# Reading a nanobody interface on a winged helix-turn-helix regulator

The surface this nanobody covers is made of two helical stretches and the loop between them, a mix of small hydrophobic side chains, polar groups and exposed backbone. It belongs to a winged helix-turn-helix transcriptional regulator from Verrucomicrobiaceae. The structures here are models, so every effect on binding is a prediction and none is a measurement.

Target sequence: MSSSSRPCPALIARQASVFKALAHPGRMAMVHALADGPLPATQLATIAGCTPPTASRHLAVLRVAGVLRDERRGQQVFYHLSYPCVLSFAECIEHTEPDHQSSTPCCA

Starting nanobody: EVQLVESGGGQVETGGSLRLSCQASGSISSIKFMAWFRQRPGKEREFVATIIISSGVTTYGSSVKGRFTISRDNAKSTVYLQMNSLKPEDTAVYYCYAGLKSGSSWGQGTQVTVSS

Computed backbone of the complex, before any changes:
Amino acid sequence: MSSSSRPCPALIARQASVFKALAHPGRMAMVHALADGPLPATQLATIAGCTPPTASRHLAVLRVAGVLRDERRGQQVFYHLSYPCVLSFAECIEHTEPDHQSSTPCCA
Amino acid sequence: EVQLVESGGGQVETGGSLRLSCQASGSISSIKFMAWFRQRPGKEREFVATIIISSGVTTYGSSVKGRFTISRDNAKSTVYLQMNSLKPEDTAVYYCYAGLKSGSSWGQGTQVTVSS
């Protein structure tokens, strides 16, 4: 009866791997940038403020977790969000503060 | 086509402040993010700061974090770099960069010189 409501271990592991992939400010900046459409790796490196080898590692972490997918367009690879709902969670975190004051800058 | 014009460079003493501006014109709606880079004497061009135009999310290079602030004025199609607590190692040509849907655009650069 109640055992069917438990998430399976594979689902729990997949959920954990997604949150681990998002647990880096540079990777979250990449995710925010991709809200407005796909971007190539060089622009994502700039957005994350990191070197091309470091950006490649970040993109691989996000891709392996299923957060991004890649698409070859001629000689360039563009990255797309596979889980746009991660932005809804980020928005939830942004709105956790009291509402009676001027908004606190979330990026400053 | 996007054109970028930097201004606000000059000479300032150690500990001083300077504000750079970068005004964009042309196909402004194609701009996804803007950034500042700099090239110090004898060094390769290095990342300073970026701002995503739609969300305002910013990223900073480790050597400038806490001292420099990137900001935007979308009505004027302008991005700013406020540089505080300047040091001689901040002496460089500063370049504005625009990341577009496909491609990029660079400004011609503005010299910043920090004297002791």

Residues are numbered sequentially along each chain, without an antibody numbering scheme. The binder's CDR2 lies along the target's Ala29, His32, Ala33 and Asp36 and reaches Ile47 in the other helix. CDR1 spans both helices, CDR3 meets the target's Gln43, and framework phenylalanines rest against its Thr46 and Gly49. Each mutant is compared with the parent sequence, meaning the best design up to that point.

## K32R

The binder's Lys32, in CDR1, hydrogen-bonds to the backbone of the target's Asp36. Is binding gained or reduced with K32R?

Prediction: Gained. Arginine hydrogen-bonds to the backbone of the target's Ala33, Gly37 and Pro38 and lies against Asp36, Gly37 and Leu39. Its broad guanidinium group probably suits the carbonyls exposed where the helix turns into a loop. K32R joins the parent sequence.

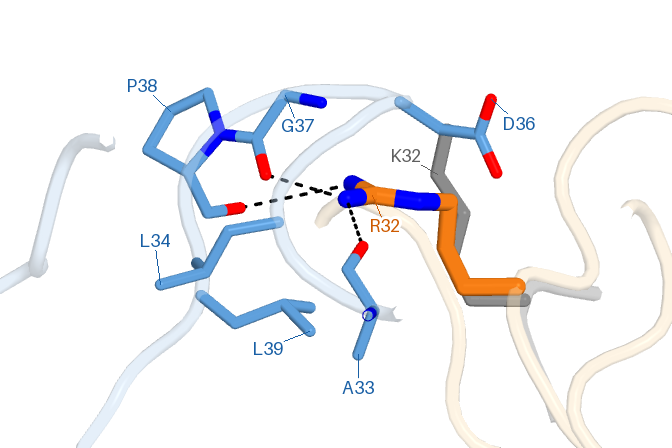
K32R near the target's Ala33, Asp36, Gly37, Pro38 and Leu39, with the old side chain gray, the new one orange and target residues blue. Dashes in these pictures mark polar contacts in a single prediction; the description keeps to bonds found in a majority of the models.

## F33Y + T59W

The binder's Phe33, in CDR1, sits against the target's Gln43, Thr46 and Ile47. Its Thr59, in CDR2, contacts the target's Ala48 and hydrogen-bonds to the backbone of Ile47. Does F33Y + T59W hurt or help?

Prediction: It hurts badly. The model cannot place this mutant on the target with confidence. Both replacements add bulk around the same helix, so crowding is plausible, but neither can be blamed individually.

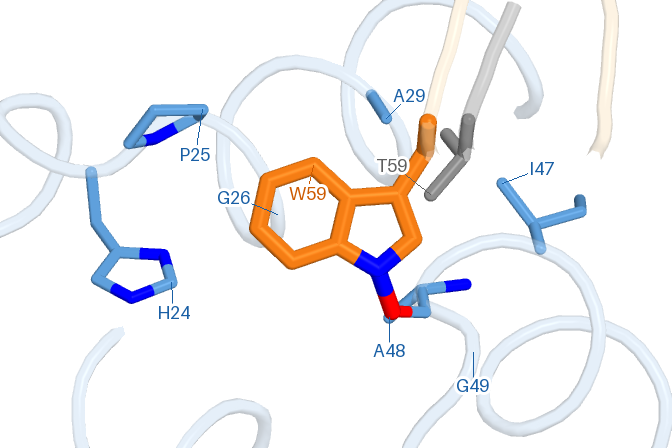
T59W with the target's Ala29, Ile47, Ala48 and Gly49.

## T50M

The binder's Thr50, in CDR2, rests against the target's Ile47. Is T50M better, worse or a tie?

Prediction: Much worse. No reliable bound arrangement emerges. Methionine might seem a good partner for isoleucine, but the space may only accommodate a short side chain.

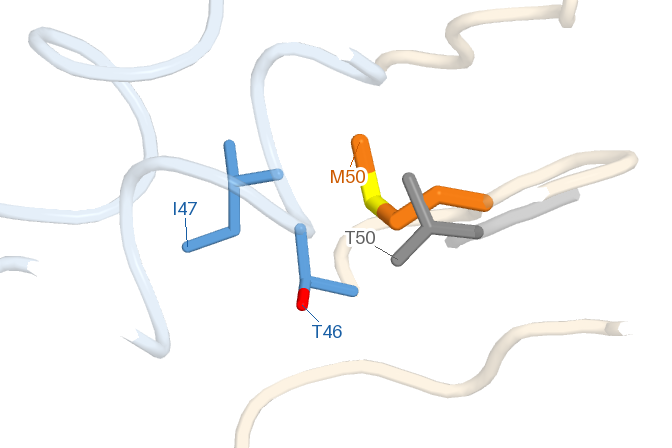
T50M beside the target's Thr46 and Ile47.

## Y97Q + S104E

In the binder's CDR3, Tyr97 grazes the target's Gln43 and Thr46, while Ser104 brushes Gln43. Would you expect Y97Q + S104E to help the binder engage?

Prediction: Yes, it should help. Gln97 only skims the target's Thr46, and Glu104 has no lasting partner there. Elsewhere, the binder's Arg32 gains a hydrogen bond to the backbone of the target's Asp36. The benefit may be indirect, since the replaced residues' own contacts do not explain it. Both replacements enter the parent sequence and share the credit.

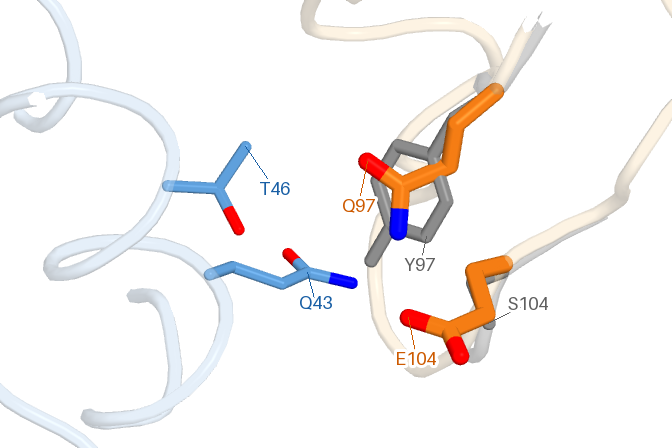
Y97Q + S104E with the target's Gln43 and Thr46.

## V57F + L100T

The binder's Val57, in CDR2, nestles against the target's Ala29 and His32. Its Leu100, in CDR3, makes a backbone hydrogen bond to the target's Gln43. Is binding gained or reduced with V57F + L100T?

Prediction: Reduced. Phe57 and Thr100 keep those contacts, while the binder's Gly103 loses its backbone hydrogen bond to the target's Gln43 and Glu104 forms a bond to that glutamine. The larger ring could fit less well, or CDR3 could be shifting; this pair cannot separate the two.

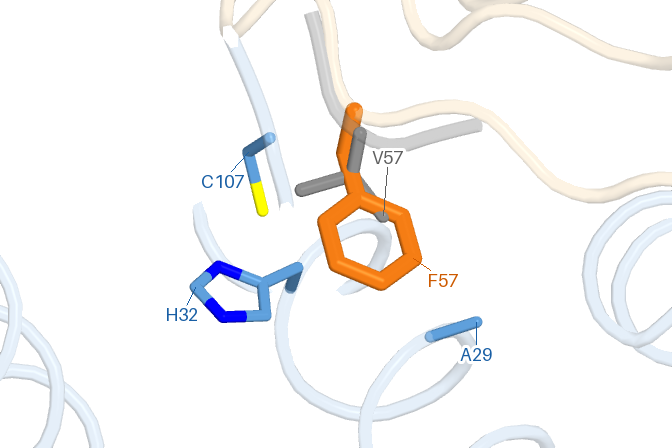
V57F near the target's Ala29, His32 and Cys107.

## S54F + Q97N

The binder's Ser54, in CDR2, hydrogen-bonds to the target's Asp36, and its Gln97 lightly touches the target's Thr46. Does S54F + Q97N hurt or help?

Prediction: It hurts. Asn97 keeps the faint contact, but Phe54 finds no stable partner. The binder's Arg32 now forms a salt bridge with the target's Asp36. Losing the serine's hydrogen bond is a likely cost, although this mutant does not isolate it.

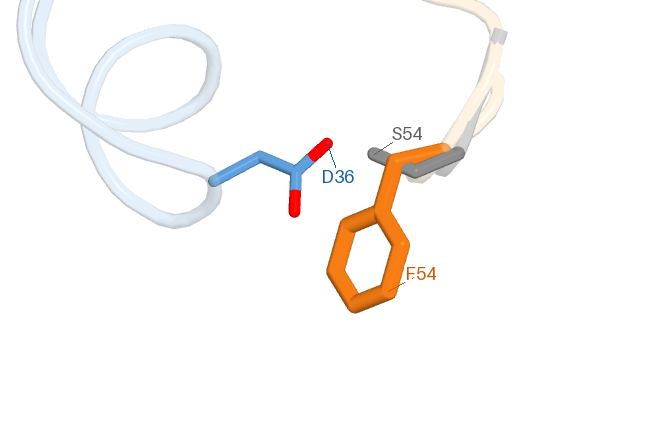
S54F beside the target's Asp36.

## R32T

The binder's Arg32 hydrogen-bonds to the backbone of the target's Ala33, Asp36 and Gly37, and lies along the loop as far as Leu39. Is R32T better, worse or a tie?

Prediction: Worse. Threonine gives up that network and merely grazes the target's Gln43. It can donate a hydrogen bond, but is probably too short to reach the end of the helix.

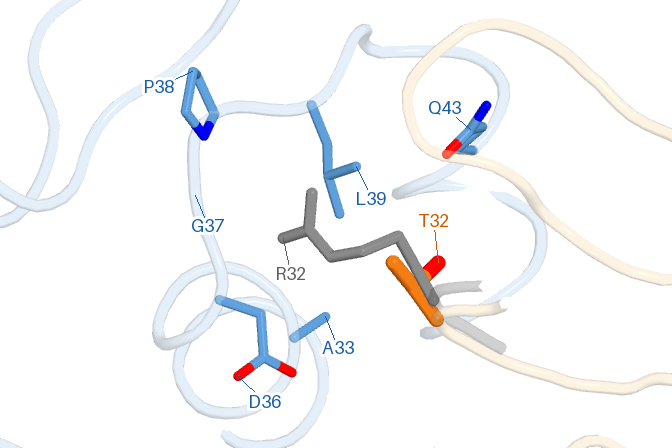
R32T with the target's Ala33, Asp36, Gly37, Pro38, Leu39 and Gln43.

## S54F

Here the binder's Ser54, hydrogen-bonded to the target's Asp36, is replaced alone. Would you expect S54F to help engagement?

Prediction: No, it should hinder engagement. Phenylalanine again makes no persistent contact, and the salt bridge between the binder's Arg32 and the target's Asp36 reappears without making up the loss. S54F is therefore enough to lower predicted binding, probably because a nonpolar ring cannot replace a hydroxyl beside a carboxylate.

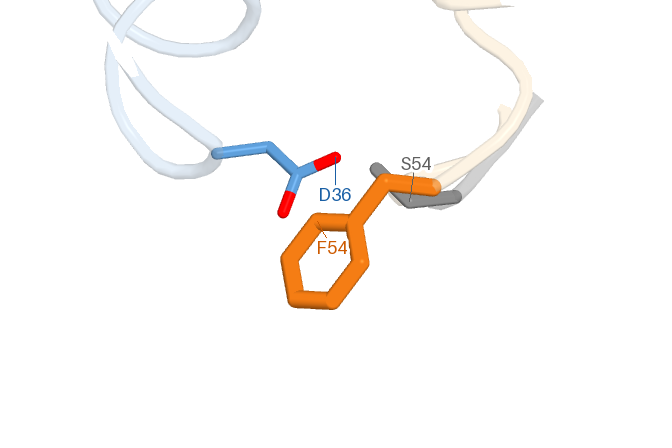
S54F next to the target's Asp36.

## F33G

The ring of the binder's Phe33 covers the target's Gln43, Thr46 and Ile47. Is binding gained or reduced with F33G?

Prediction: Sharply reduced. The model no longer settles on a trustworthy complex. Glycine removes the whole side chain, which likely leaves a gap against the helix and may also loosen CDR1.

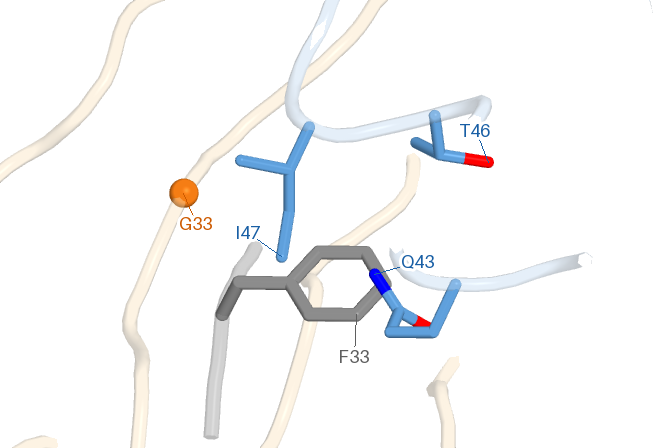
F33G facing the target's Gln43, Thr46 and Ile47.

## G103S

The binder's Gly103, in CDR3, uses its backbone to hydrogen-bond to the target's Gln43. Does G103S hurt or help?

Prediction: Neither; binding is about the same. Serine keeps the bond, which needs no particular side chain, and there appears to be room for the small addition. The parent sequence retains glycine.

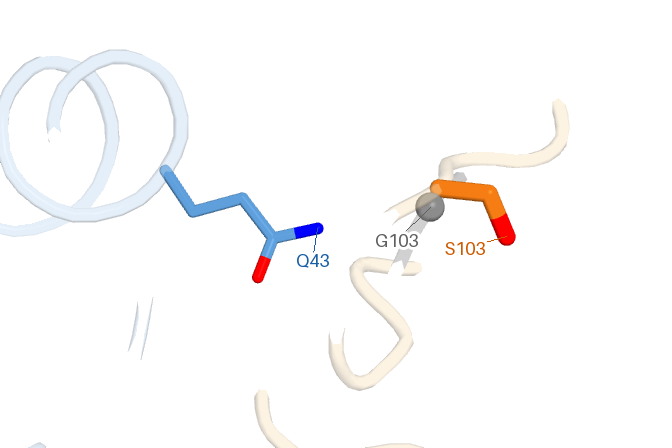
G103S beside the target's Gln43.

## V57M

The binder's Val57 contacts both Ala29 and His32 on the target. Is V57M better, worse or a tie?

Prediction: Much worse. Methionine stays against the target's Ala29 but loses His32. Hydrophobicity alone seems insufficient here, and valine's compact, branched shape may fit the helix better than a long, flexible chain.

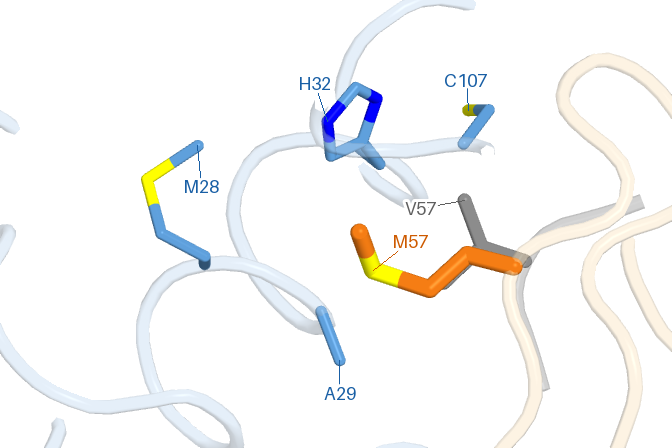
V57M with the target's Met28, Ala29, His32 and Cys107.

## F33S + T58M

The binder's Phe33 lies across the target's Gln43, Thr46 and Ile47, whereas its Thr58, in CDR2, has no regular contact with the target. Would you expect F33S + T58M to help engagement?

Prediction: No, it should hinder engagement severely. Ser33 reaches only the target's Ile47, and Met58 brushes its Cys106 and Ala108. The binder also loses Arg32's hydrogen bond to the target's Asp36 backbone and Thr59's contact with Ala48. Removing the ring is the likelier cause, given F33G, though T58M may contribute.

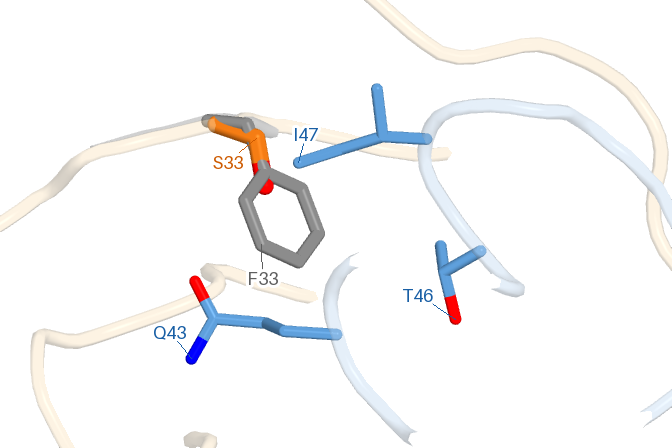
F33S with the target's Gln43, Thr46 and Ile47.

## S55W

The binder's Ser55, in CDR2, makes only glancing contact with the target's His32. Is binding gained or reduced with S55W?

Prediction: Greatly reduced. Tryptophan settles against the target's His32, and the binder's Ile52 gains contact with the target's Ala29. These added contacts do not explain the loss. One possibility is that the CDR2 turn is strained by so large a residue.

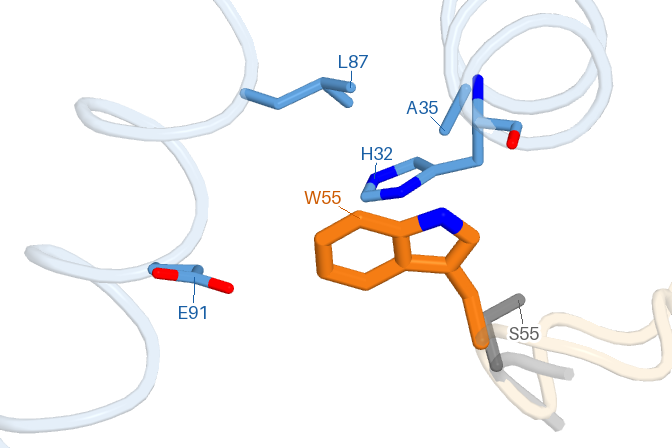
S55W near the target's His32, Ala35, Leu87 and Glu91.

## R32Q + G103S

The binder's Arg32 bonds to the target's backbone at Ala33, Asp36 and Gly37, and its Gly103 makes a backbone hydrogen bond to the target's Gln43. Does R32Q + G103S hurt or help?

Prediction: It hurts badly. Ser103 preserves its bond, but Gln32 only skims the target's Asp36 and Leu39. Since G103S alone is about neutral, R32Q is the likely cause. Glutamine lacks arginine's reach, positive charge and spread of hydrogen-bond donors.

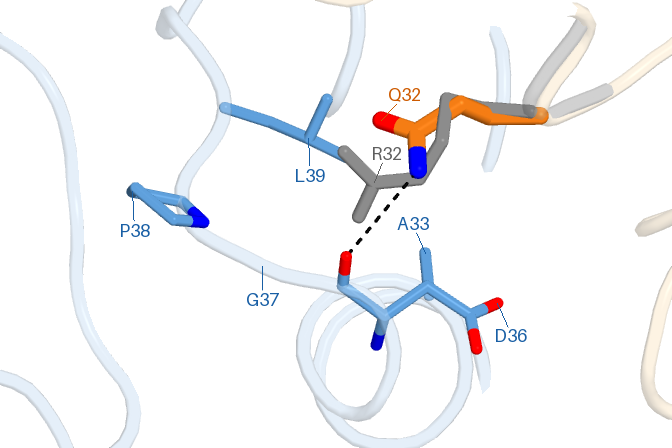
R32Q with the target's Ala33, Asp36, Gly37, Pro38 and Leu39.

## S55D + L100I

The binder's Ser55 brushes the target's His32, and the backbone of its Leu100 hydrogen-bonds to the target's Gln43. Is S55D + L100I better, worse or a tie?

Prediction: Much worse. Asp55 gains a hydrogen bond to the target's His32 and Ile100 keeps its backbone bond, while the binder's Arg32 loses its close fit against the target's Gly37. These modest changes hardly account for so large a drop, and either replacement could be responsible.

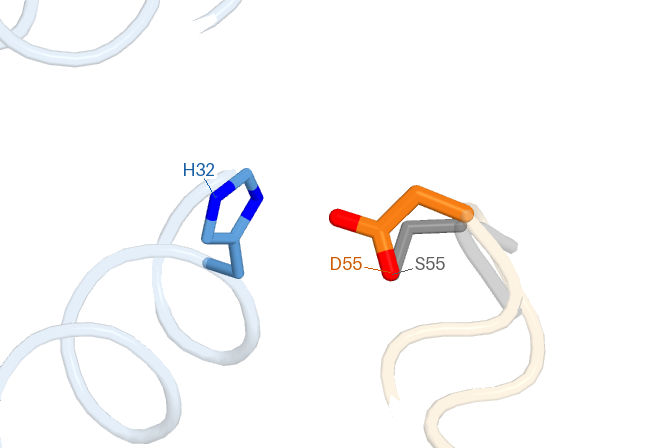
S55D beside the target's His32.

## V57T

The binder's Val57 presents its methyl groups to the target's Ala29 and His32. Would you expect V57T to help engagement?

Prediction: No, it should hinder engagement considerably. Threonine loses the target's Ala29 and retains only slight contact with His32. It has nearly valine's shape, with a hydroxyl in place of one methyl. Taken with the methionine and phenylalanine mutants, this suggests the site needs a side chain that is both compact and nonpolar.

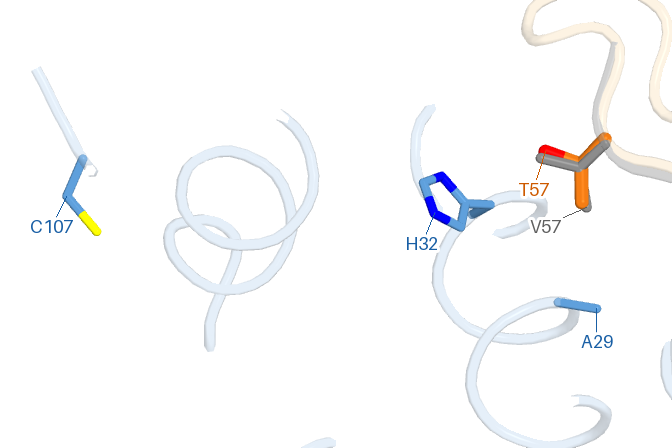
V57T with the target's Ala29, His32 and Cys107.

## R32K

The binder's Arg32 hydrogen-bonds to the backbone of the target's Ala33, Asp36 and Gly37 and leans on Leu39. Is binding gained or reduced with R32K, now that Gln97 and Glu104 are present?

Prediction: Reduced. Lysine touches the target's Asp36 and bonds to its backbone, but the rest of the network disappears. The charge is unchanged, so arginine's advantage probably comes from its wider, flat head group.

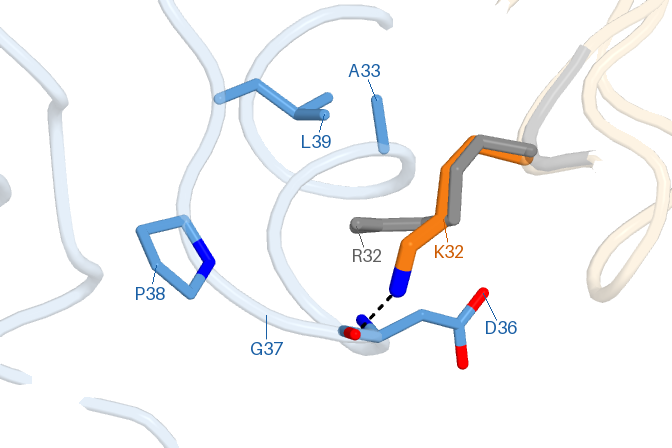
R32K with the target's Ala33, Asp36, Gly37, Pro38 and Leu39.

## What this target wants from a binder

The best design carries K32R + Y97Q + S104E. It is predicted to bind far better than the starting nanobody, with moderate confidence in the modelled interface.

Final sequence: EVQLVESGGGQVETGGSLRLSCQASGSISSIRFMAWFRQRPGKEREFVATIIISSGVTTYGSSVKGRFTISRDNAKSTVYLQMNSLKPEDTAVYYCQAGLKSGESWGQGTQVTVSS

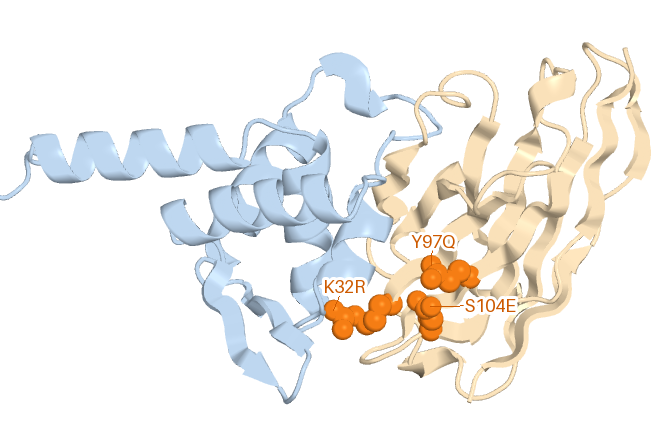
The whole final complex, with the target pale blue, the binder pale orange and side chains that differ from the start shown as orange spheres.

The predictions favor arginine at binder position 32, where it can engage the target's backbone from Ala33 to Gly37. Lysine, threonine and glutamine all make fewer contacts there. Nearby, the target's Asp36 appears to want a small hydrogen-bond donor such as the binder's Ser54.

Against the target's Gln43, Thr46 and Ile47, the models favor phenylalanine at binder position 33, with short threonines at 50 and 59, although the evidence for 59 comes only from a double mutant. The target's Ala29 and His32 suit a compact, nonpolar valine at binder position 57. The binder's Ile52, Phe37, Phe47 and Ser102, the last against the target's Phe78, also contribute contacts but are untested.

CDR3 holds the target's Gln43 through backbone at binder positions 100 and 103, and the latter tolerates serine. Gln97 and Glu104 are favored as a pair despite having little direct contact.

The predictions argue against removing the binder's Phe33 ring, lengthening its side chains at 50 or 57, making 57 polar, or putting large aromatics at 54 or 55. On this surface, a new contact or salt bridge is not enough to imply better predicted binding.